The target was an RxLR effector protein from Phytophthora parasitica: MRKRSYVRQKQQILQEFVTKAEEYRLNKWLTNGETTYDVWTKLKLEDIPIDELNQFPAFKTYVKYAQQFDDDAYRNWRAYDHPQMVGNSEKEMSVKLWLWAEHKRPDEYVRMALGLER

The starting binder was a nanobody, numbered sequentially along its chain: QVQLVESGGGSVQAGGSLRLSCVASGDISNIKIMGWFRQAPGKEREGVAALSTNVGFTYYADSVKGRFTVSLDNAKNTVYLQMNSLKPEDTALYYCAARRSLRFPFLRPSYYDYWGQGTQVTVSA

Modelled complex:
């Protein structure tokens, strides 16, 4: 029992370190103005079959970043100069469409973000 | 209570083009994605293309990118599949399908709520 408690404590410390390192990386990307497509590429997600993405920790990192990026973009989305977020990957954009639905973003915002009229 | 009716199938030589149509009727206000699927003899049904009806986002299977285009005419509640540079491997029964959710991924048949009867596409060498 005490050996198991020691192992669990070490595992929790390691997980906490990984979590803080991930948070630092996400914050640096956001501060540097990395697009979600830039991060998608840095995480090497394009060549992973769409049905296998959920098996990769890198995809979870992408999802966290895409959520933070979208929250920042959505804050003042009604401004007339809001940037469009048209991506270079249909696969990545399909994930973003799903995320916008999970965030309950208005269709008007999503069309603007995709560079589509109406 | 959604009805989907496909049309435009037929026979064509390799390299040719066909345009499929799918007319949606009934309670279509809740449809979020329209999709095209196909099933060749002896094979599993596979996704071909999808279109988000509310925002116009499109997604394609890798096997048809650059050759097929999905589009929507909102005034006619009709989705189209323009198929160019057809190959014998494109021979299949083509289905129109519709779903009420934006759940990822978009080309999974089990996520679609409504299905048409299908239209045959035959591409000869």
């Amino acid at each position: 029992m005490r050996k198991r408690s020691y192992v669990r404590q070490k595992q929790q410390i390691l997980q906490e370190f990984v979590t803080k390192a991930e948070e630092y990386r996400l914050n640096k990307w956001l501060t540097n103005g990395e697009t979600t497509y830039d991060v998608w590429t840095k995480l090497k997600l394009e060549d992973i079959p769409i049905d296998e993405l959920n098996q990769f920790p890198a995809f979870k990192t992408y999802v966290k970043y895409a959520q933070q990026f979208d929250d920042d973009a959505y804050r003042n989305w009604r401004a007339y100069d809001h940037p469009q977020m048209v991506g270079n990957s249909e696969k990545e954009m399909s994930v973003k469409l799903w995320l916008w639905a999970e965030h309950k973003r208005p269709d008007e915002y999503v069309r603007m973000a995709l560079g589509l009229e109406r | 209570q959604v009805q989907l009716v496909e049309s435009g199938g037929g026979s064509v030589q390799a390299g040719g083009s066909l345009r499929l149509s799918c007319v949606a009727s009934g309670d279509i206000s809740n449809i979020k994605i329209m999709g095209w699927f196909r099933q060749a003899p002896g094979k599993e049904r596979e996704g071909v293309a999808a279109l988000s009806t509310n925002v116009g986002f499109t997604y394609y299977a890798d096997s048809v990118k650059g050759r097929f285009t999905v589009s929507l005419d909102n005034a006619k509640n009709t989705v189209y599949l323009q198929m160019n540079s057809l190959k014998p491997e494109d021979t299949a029964l083509y289905y129109c399908a519709a779903r009420r959710s934006l759940r990822f991924p978009f080309l999974r048949p089990s996520y679609y709520d409504y299905w048409g009867q299908g239209t045959q596409v035959t591409v000869s060498a």

The site was mostly helical. The binder's CDR2 lay along target residues from E90 to L114, while CDR3 covered target I50, D51 and the stretch from S94 to A101. Every structure and effect here came from comparing computed models, with nothing measured.

## Design 1: Y59N+P105S

Binder Y59 in CDR2 rested against target I50, E90, K91 and S94, and P105 in CDR3 against I50. Mutating both was expected to hurt. No reliable binding pose emerged, perhaps because small polar residues offered less surface than the two rings.

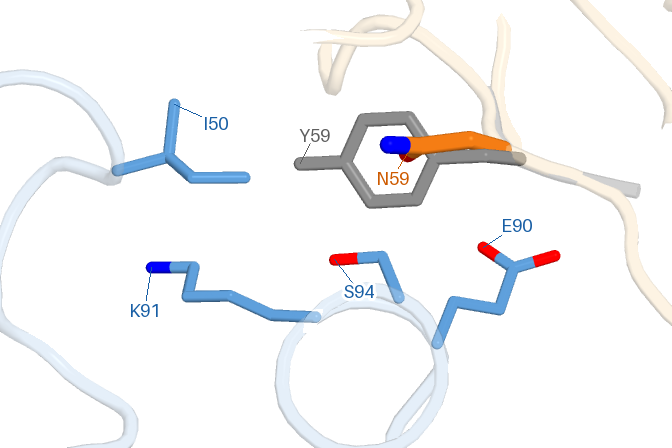
Y59N near target I50, E90, K91 and S94, with the old side chain gray, the new one orange and target residues blue. Each close-up shows one of several predicted models, with close polar atoms joined by dashes; the text goes by what most predictions agree on, which may be fewer bonds.

## Design 2: L102H+R103E+F104P

In CDR3, L102 touched target A101, R103 grazed W98, and F104 sat against I50, V95 and W98. The combination was computed to be unfavorable. The binder could not be placed confidently, leaving the cause unclear.

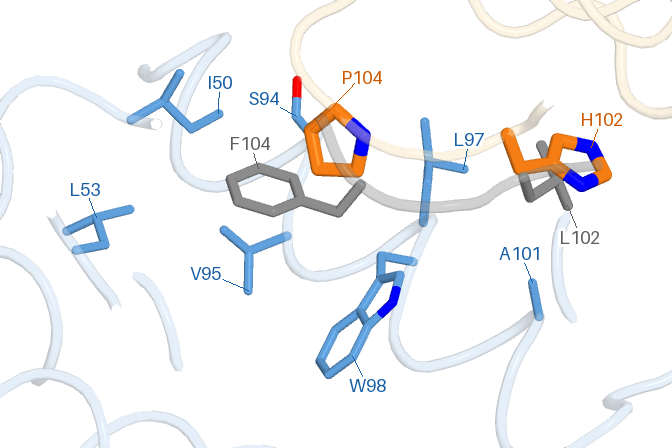
F104P and L102H near target I50, V95, W98 and A101.

## Design 3: F104P+P105S

These neighbors shared target I50, with F104 also reaching V95 and W98. Shifting the proline back one position was expected to reduce affinity. The pose became uncertain. Proline restricts the backbone, so the loop's shape may have changed.

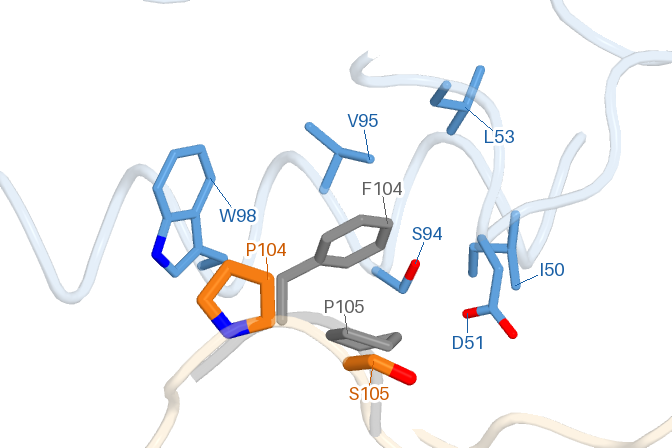
F104P and P105S near target I50, S94, V95 and W98.

## Design 4: T58V+L102I+F104L

T58 in CDR2 only brushed target E90, while L102 and F104 covered the hydrophobic patch around A101 and W98. This set was expected to hurt. No dependable pose was found, even though both CDR3 replacements remained hydrophobic.

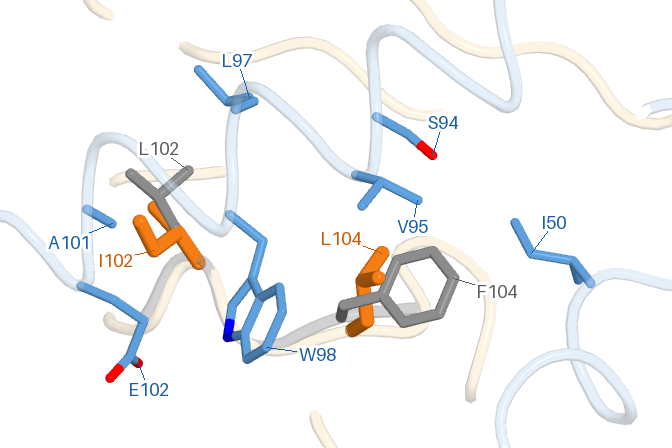
F104L and L102I near target I50, V95, W98 and A101.

## Design 5: L102H+F104P

This pair replaced the side chains on target A101 and on I50, V95 and W98, leaving binder R103 alone. It was computed to be unfavorable, with no settled pose. Keeping the arginine was evidently not enough to rescue design 2.

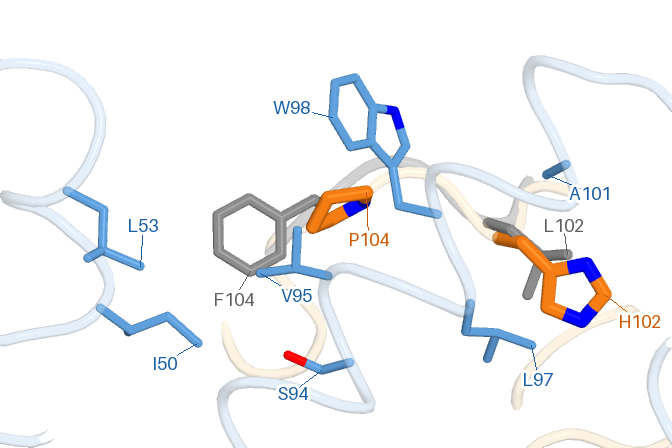
F104P and L102H beside target V95, L97, W98 and A101.

## Design 6: L102I+R103E+F104P

The same CDR3 stretch, facing target A101, W98, V95 and I50, now began with isoleucine. Affinity was expected to fall. Placement was again unreliable, so the histidine could not be the whole explanation for design 2.

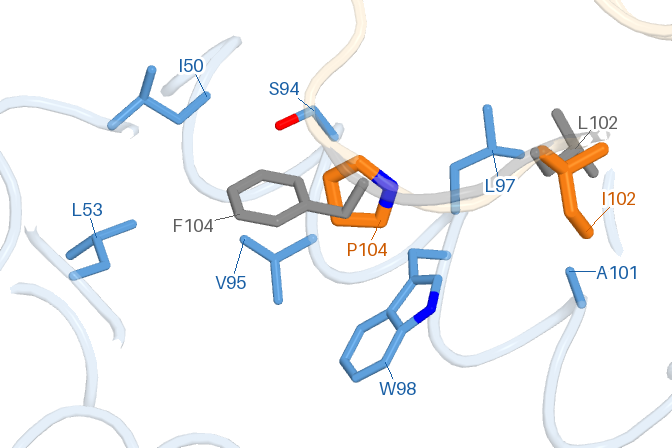
F104P and L102I near target I50, W98 and A101.

## Design 7: L102H+L107V

L102 contacted target A101, whereas binder L107 had no consistent partner. Changing both was expected to hurt. Without a trustworthy pose, the contacts offered no explanation.

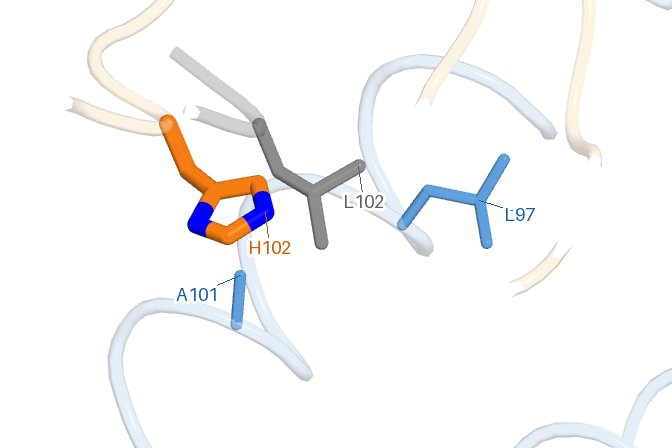
L102H beside target L97 and A101.

## Design 8: F104P+P105S+L107V

F104 lay on target I50, V95 and W98, P105 lay on I50, and L107 made no lasting contact. Together these mutations were expected to enhance affinity, and this became the parent sequence.

P104 kept the phenylalanine's partners and added target S94. S105 stayed on I50, hydrogen-bonded to E90 and made a backbone hydrogen bond to S94. V107 reached E90, while binder F106 gained a backbone hydrogen bond to E90 and contact with M93. In exchange, binder K65 lost its salt bridge to E90, F57 left S94, and Y59 left K91.

Only L107V separated this from design 3, so valine mattered in this context, although it had not sufficed in design 7. The smaller side chain may have let the reshaped loop settle against the helix.

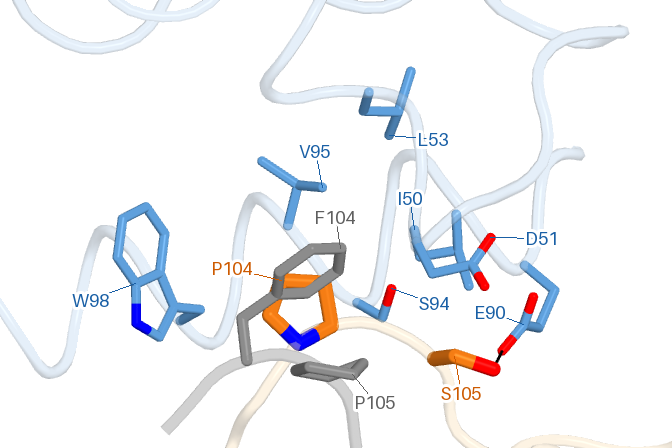
F104P and P105S near target I50, E90, S94, V95 and W98.

## Design 9: N54Q+P104I+S105L

N54 in CDR2 hydrogen-bonded to target D107 and, through backbone, to R111. P104 occupied the W98 patch, and S105 bonded to E90 and S94. Replacing them was computed to be strongly unfavorable. No credible pose remained. Leucine lacks serine's hydroxyl, and the longer glutamine may have overshot D107.

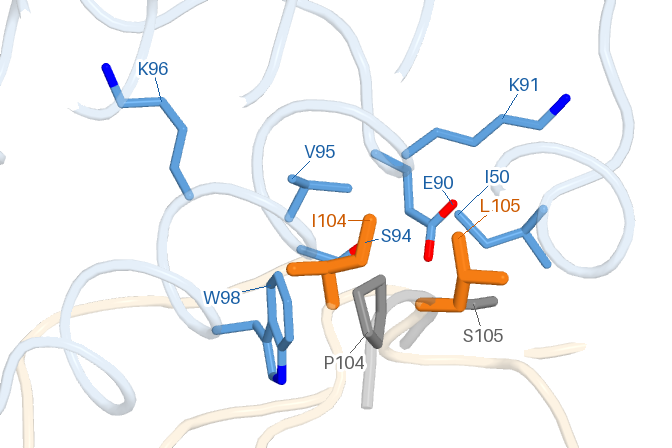
P104I and S105L near target I50, E90, S94 and W98.

## Design 10: V55Q+R108D+Y111K

Binder V55 nestled against target D107, V110 and R111. Binder R108 touched I50 and formed a salt bridge with D51, and Y111 skimmed both. These mutations were expected to hurt badly. The pose was indeterminate, with repulsion between the new aspartate and target D51 one plausible cause.

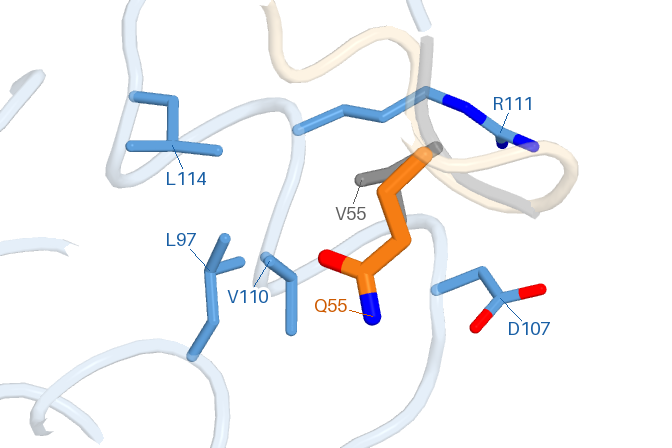
V55Q near target D107, V110 and R111.

## Design 11: V55W+F57I+F106K

V55 met target D107, V110 and R111, F57 covered M93, L97 and L114, and F106 lay along E90, M93, S94 and L97. A large drop in affinity was expected. No convincing complex formed. Removing two aromatics and putting a charge beside target L97 probably disrupted hydrophobic packing.

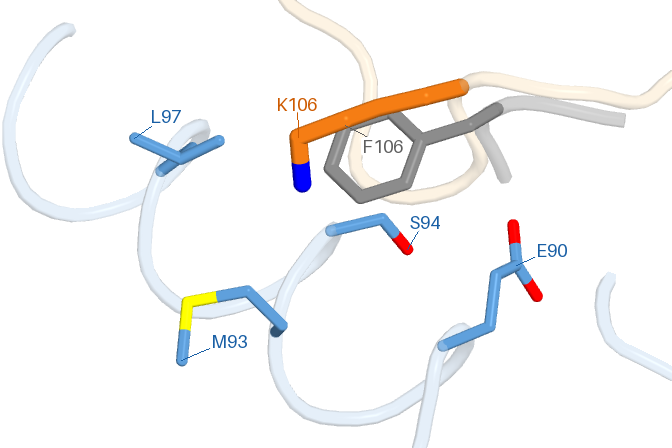
F106K near target E90, M93, S94 and L97.

## Design 12: L102H+R103E

By now L102 only grazed target S94, L97, W98 and A101, and R103 had no stable contact. The pair was expected to help and was carried into the parent sequence.

H102 packed against target L97, W98 and A101, while E103 brushed W98. The flat histidine ring may have fitted the rearranged loop better. Both mutations had appeared in design 2, which lacked P105S+L107V, so their value apparently depended on the rest of CDR3.

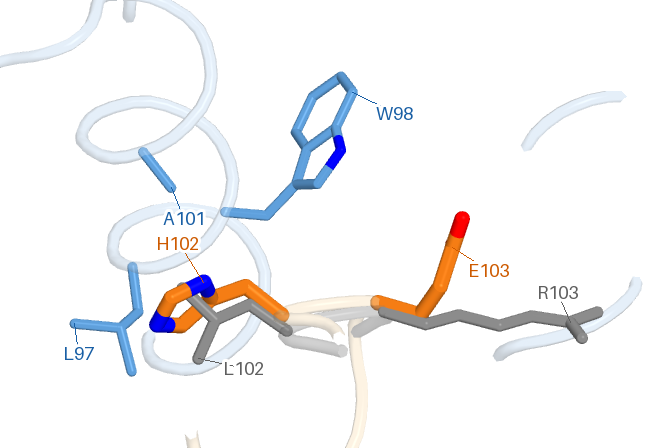
L102H and R103E near target L97, W98 and A101.

## Design 13: I33H+N54M+F57Y

I33 in CDR1 had no regular partner, N54 bonded to target D107 and R111, and F57 touched M93 and L114. This combination was computed to be very unfavorable. The pose was unresolved. Methionine could not reproduce asparagine's side-chain hydrogen bonding, which may have contributed.

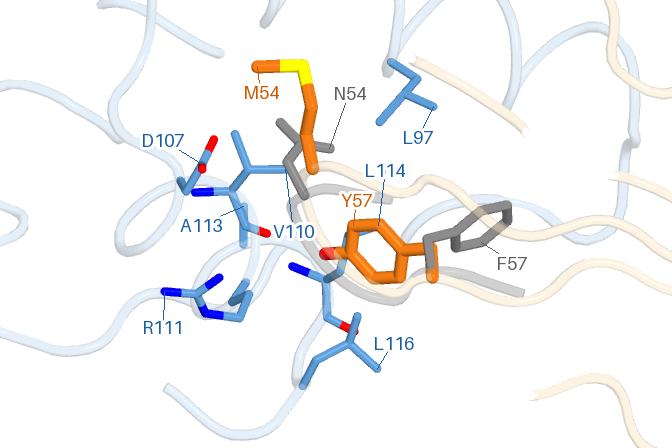
F57Y and N54M near target L97, D107, R111 and L114.

## Design 14: S52V+F57Y+Y59W

Within CDR2, S52 made no steady contact, F57 rested on target M93 and L114, and Y59 on E90. These mutations were computed to be favorable, giving a new parent sequence.

V52 lightly touched target L97, Y57 added L97 to the phenylalanine's contacts, and W59 stayed on E90. Fuller coverage of the hydrophobic L97 was a possible reason, though no mutation was isolated. Tyrosine's presence here suggested that design 13 had suffered from its other changes.

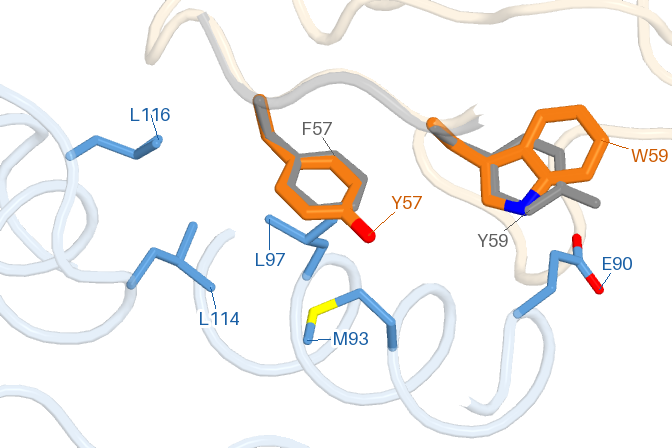
F57Y and Y59W near target E90, M93, L97 and L114.

## Design 15: Y57I+P104L+F106N

Y57 covered target M93, L97 and L114, P104 met I50, S94, V95 and W98, and F106 lay on E90, S94 and L97. Replacing all three rings was expected to reduce affinity sharply. No firm pose survived. As in design 11, both aromatics flanking L97 were gone, and losing proline may also have loosened CDR3.

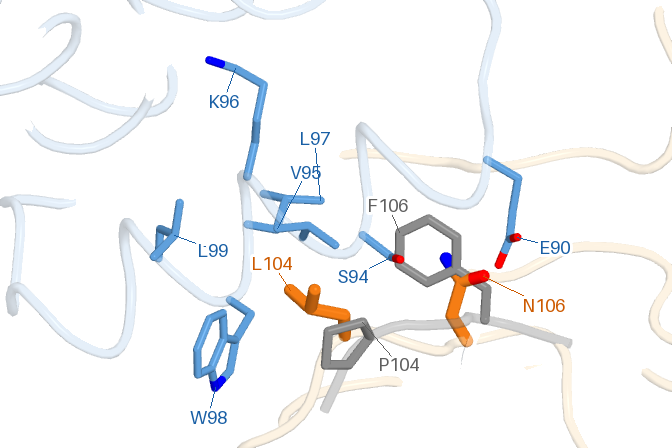
P104L and F106N near target E90, S94, L97 and W98.

## Design 16: N54T+Y57H+H102Y

N54 bonded to target D107 and R111, Y57 spanned M93, L97 and L114, and H102 sat on W98 and A101. The changes were expected to hurt considerably.

T54 retained the backbone bond to target R111 but lost D107, and H57 lost L97. Y102 kept the histidine's partners. That pointed tentatively to CDR2, where threonine and histidine were probably too short to keep those contacts.

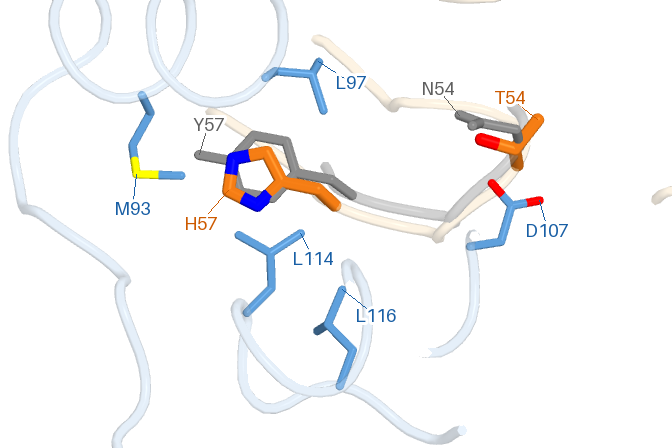
Y57H and N54T near target M93, L97, D107 and L114.

## Design 17: V55Q+V107H

Binder V55 fitted against target D107, V110 and R111, and binder V107 against E90. This pair was computed to be highly unfavorable. The binder had no well-defined position, possibly because both spots suited compact nonpolar side chains better than longer polar ones.

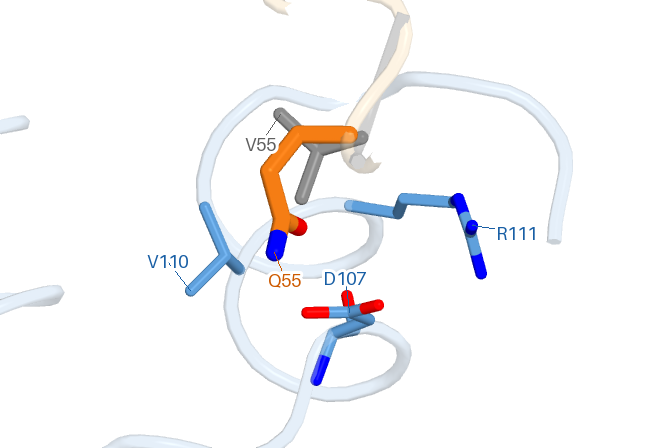
V55Q beside target D107, V110 and R111.

## The resulting binder

Design 14 was the best overall, carrying S52V+F57Y+Y59W+L102H+R103E+F104P+P105S+L107V. It was computed to be far more favorable than the start, although its predicted interface was only moderately confident.

Its sequence was: QVQLVESGGGSVQAGGSLRLSCVASGDISNIKIMGWFRQAPGKEREGVAALVTNVGYTWYADSVKGRFTVSLDNAKNTVYLQMNSLKPEDTALYYCAARRSHEPSFVRPSYYDYWGQGTQVTVSA

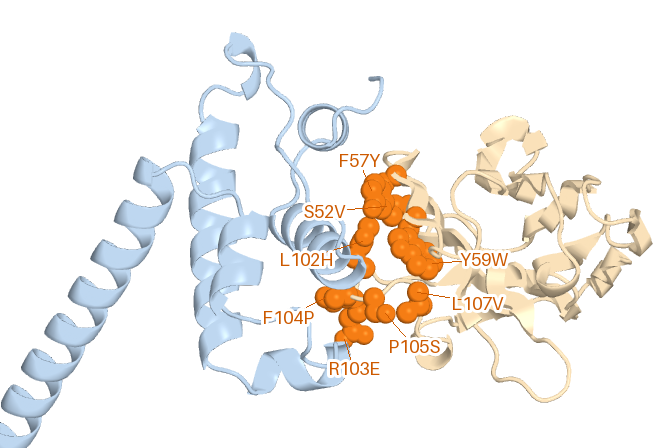
The final complex, with the target pale blue, the binder pale orange and mutated side chains as orange spheres.

In CDR2, the predictions favored asparagine at 54 to hydrogen-bond with target D107, a compact valine at 55 against V110 and R111, and large aromatics at 57, over M93, L97 and L114, and at 59, over E90.

In CDR3, they favored P104, S105 and V107 as a unit, with proline on the target's hydrophobic I50, V95 and W98 patch and serine bonding to E90 and S94. Once that was in place, H102 with E103 suited the surface around target W98 and A101. Binder F106 supplied an aromatic against L97, and R108 a positive charge for D51.

The predictions argued against stripping the aromatics from target L97, replacing binder N54, enlarging V55 or V107, and facing target D51 with an acid. Since mutations always came in groups, these preferences were inferred mostly from combinations.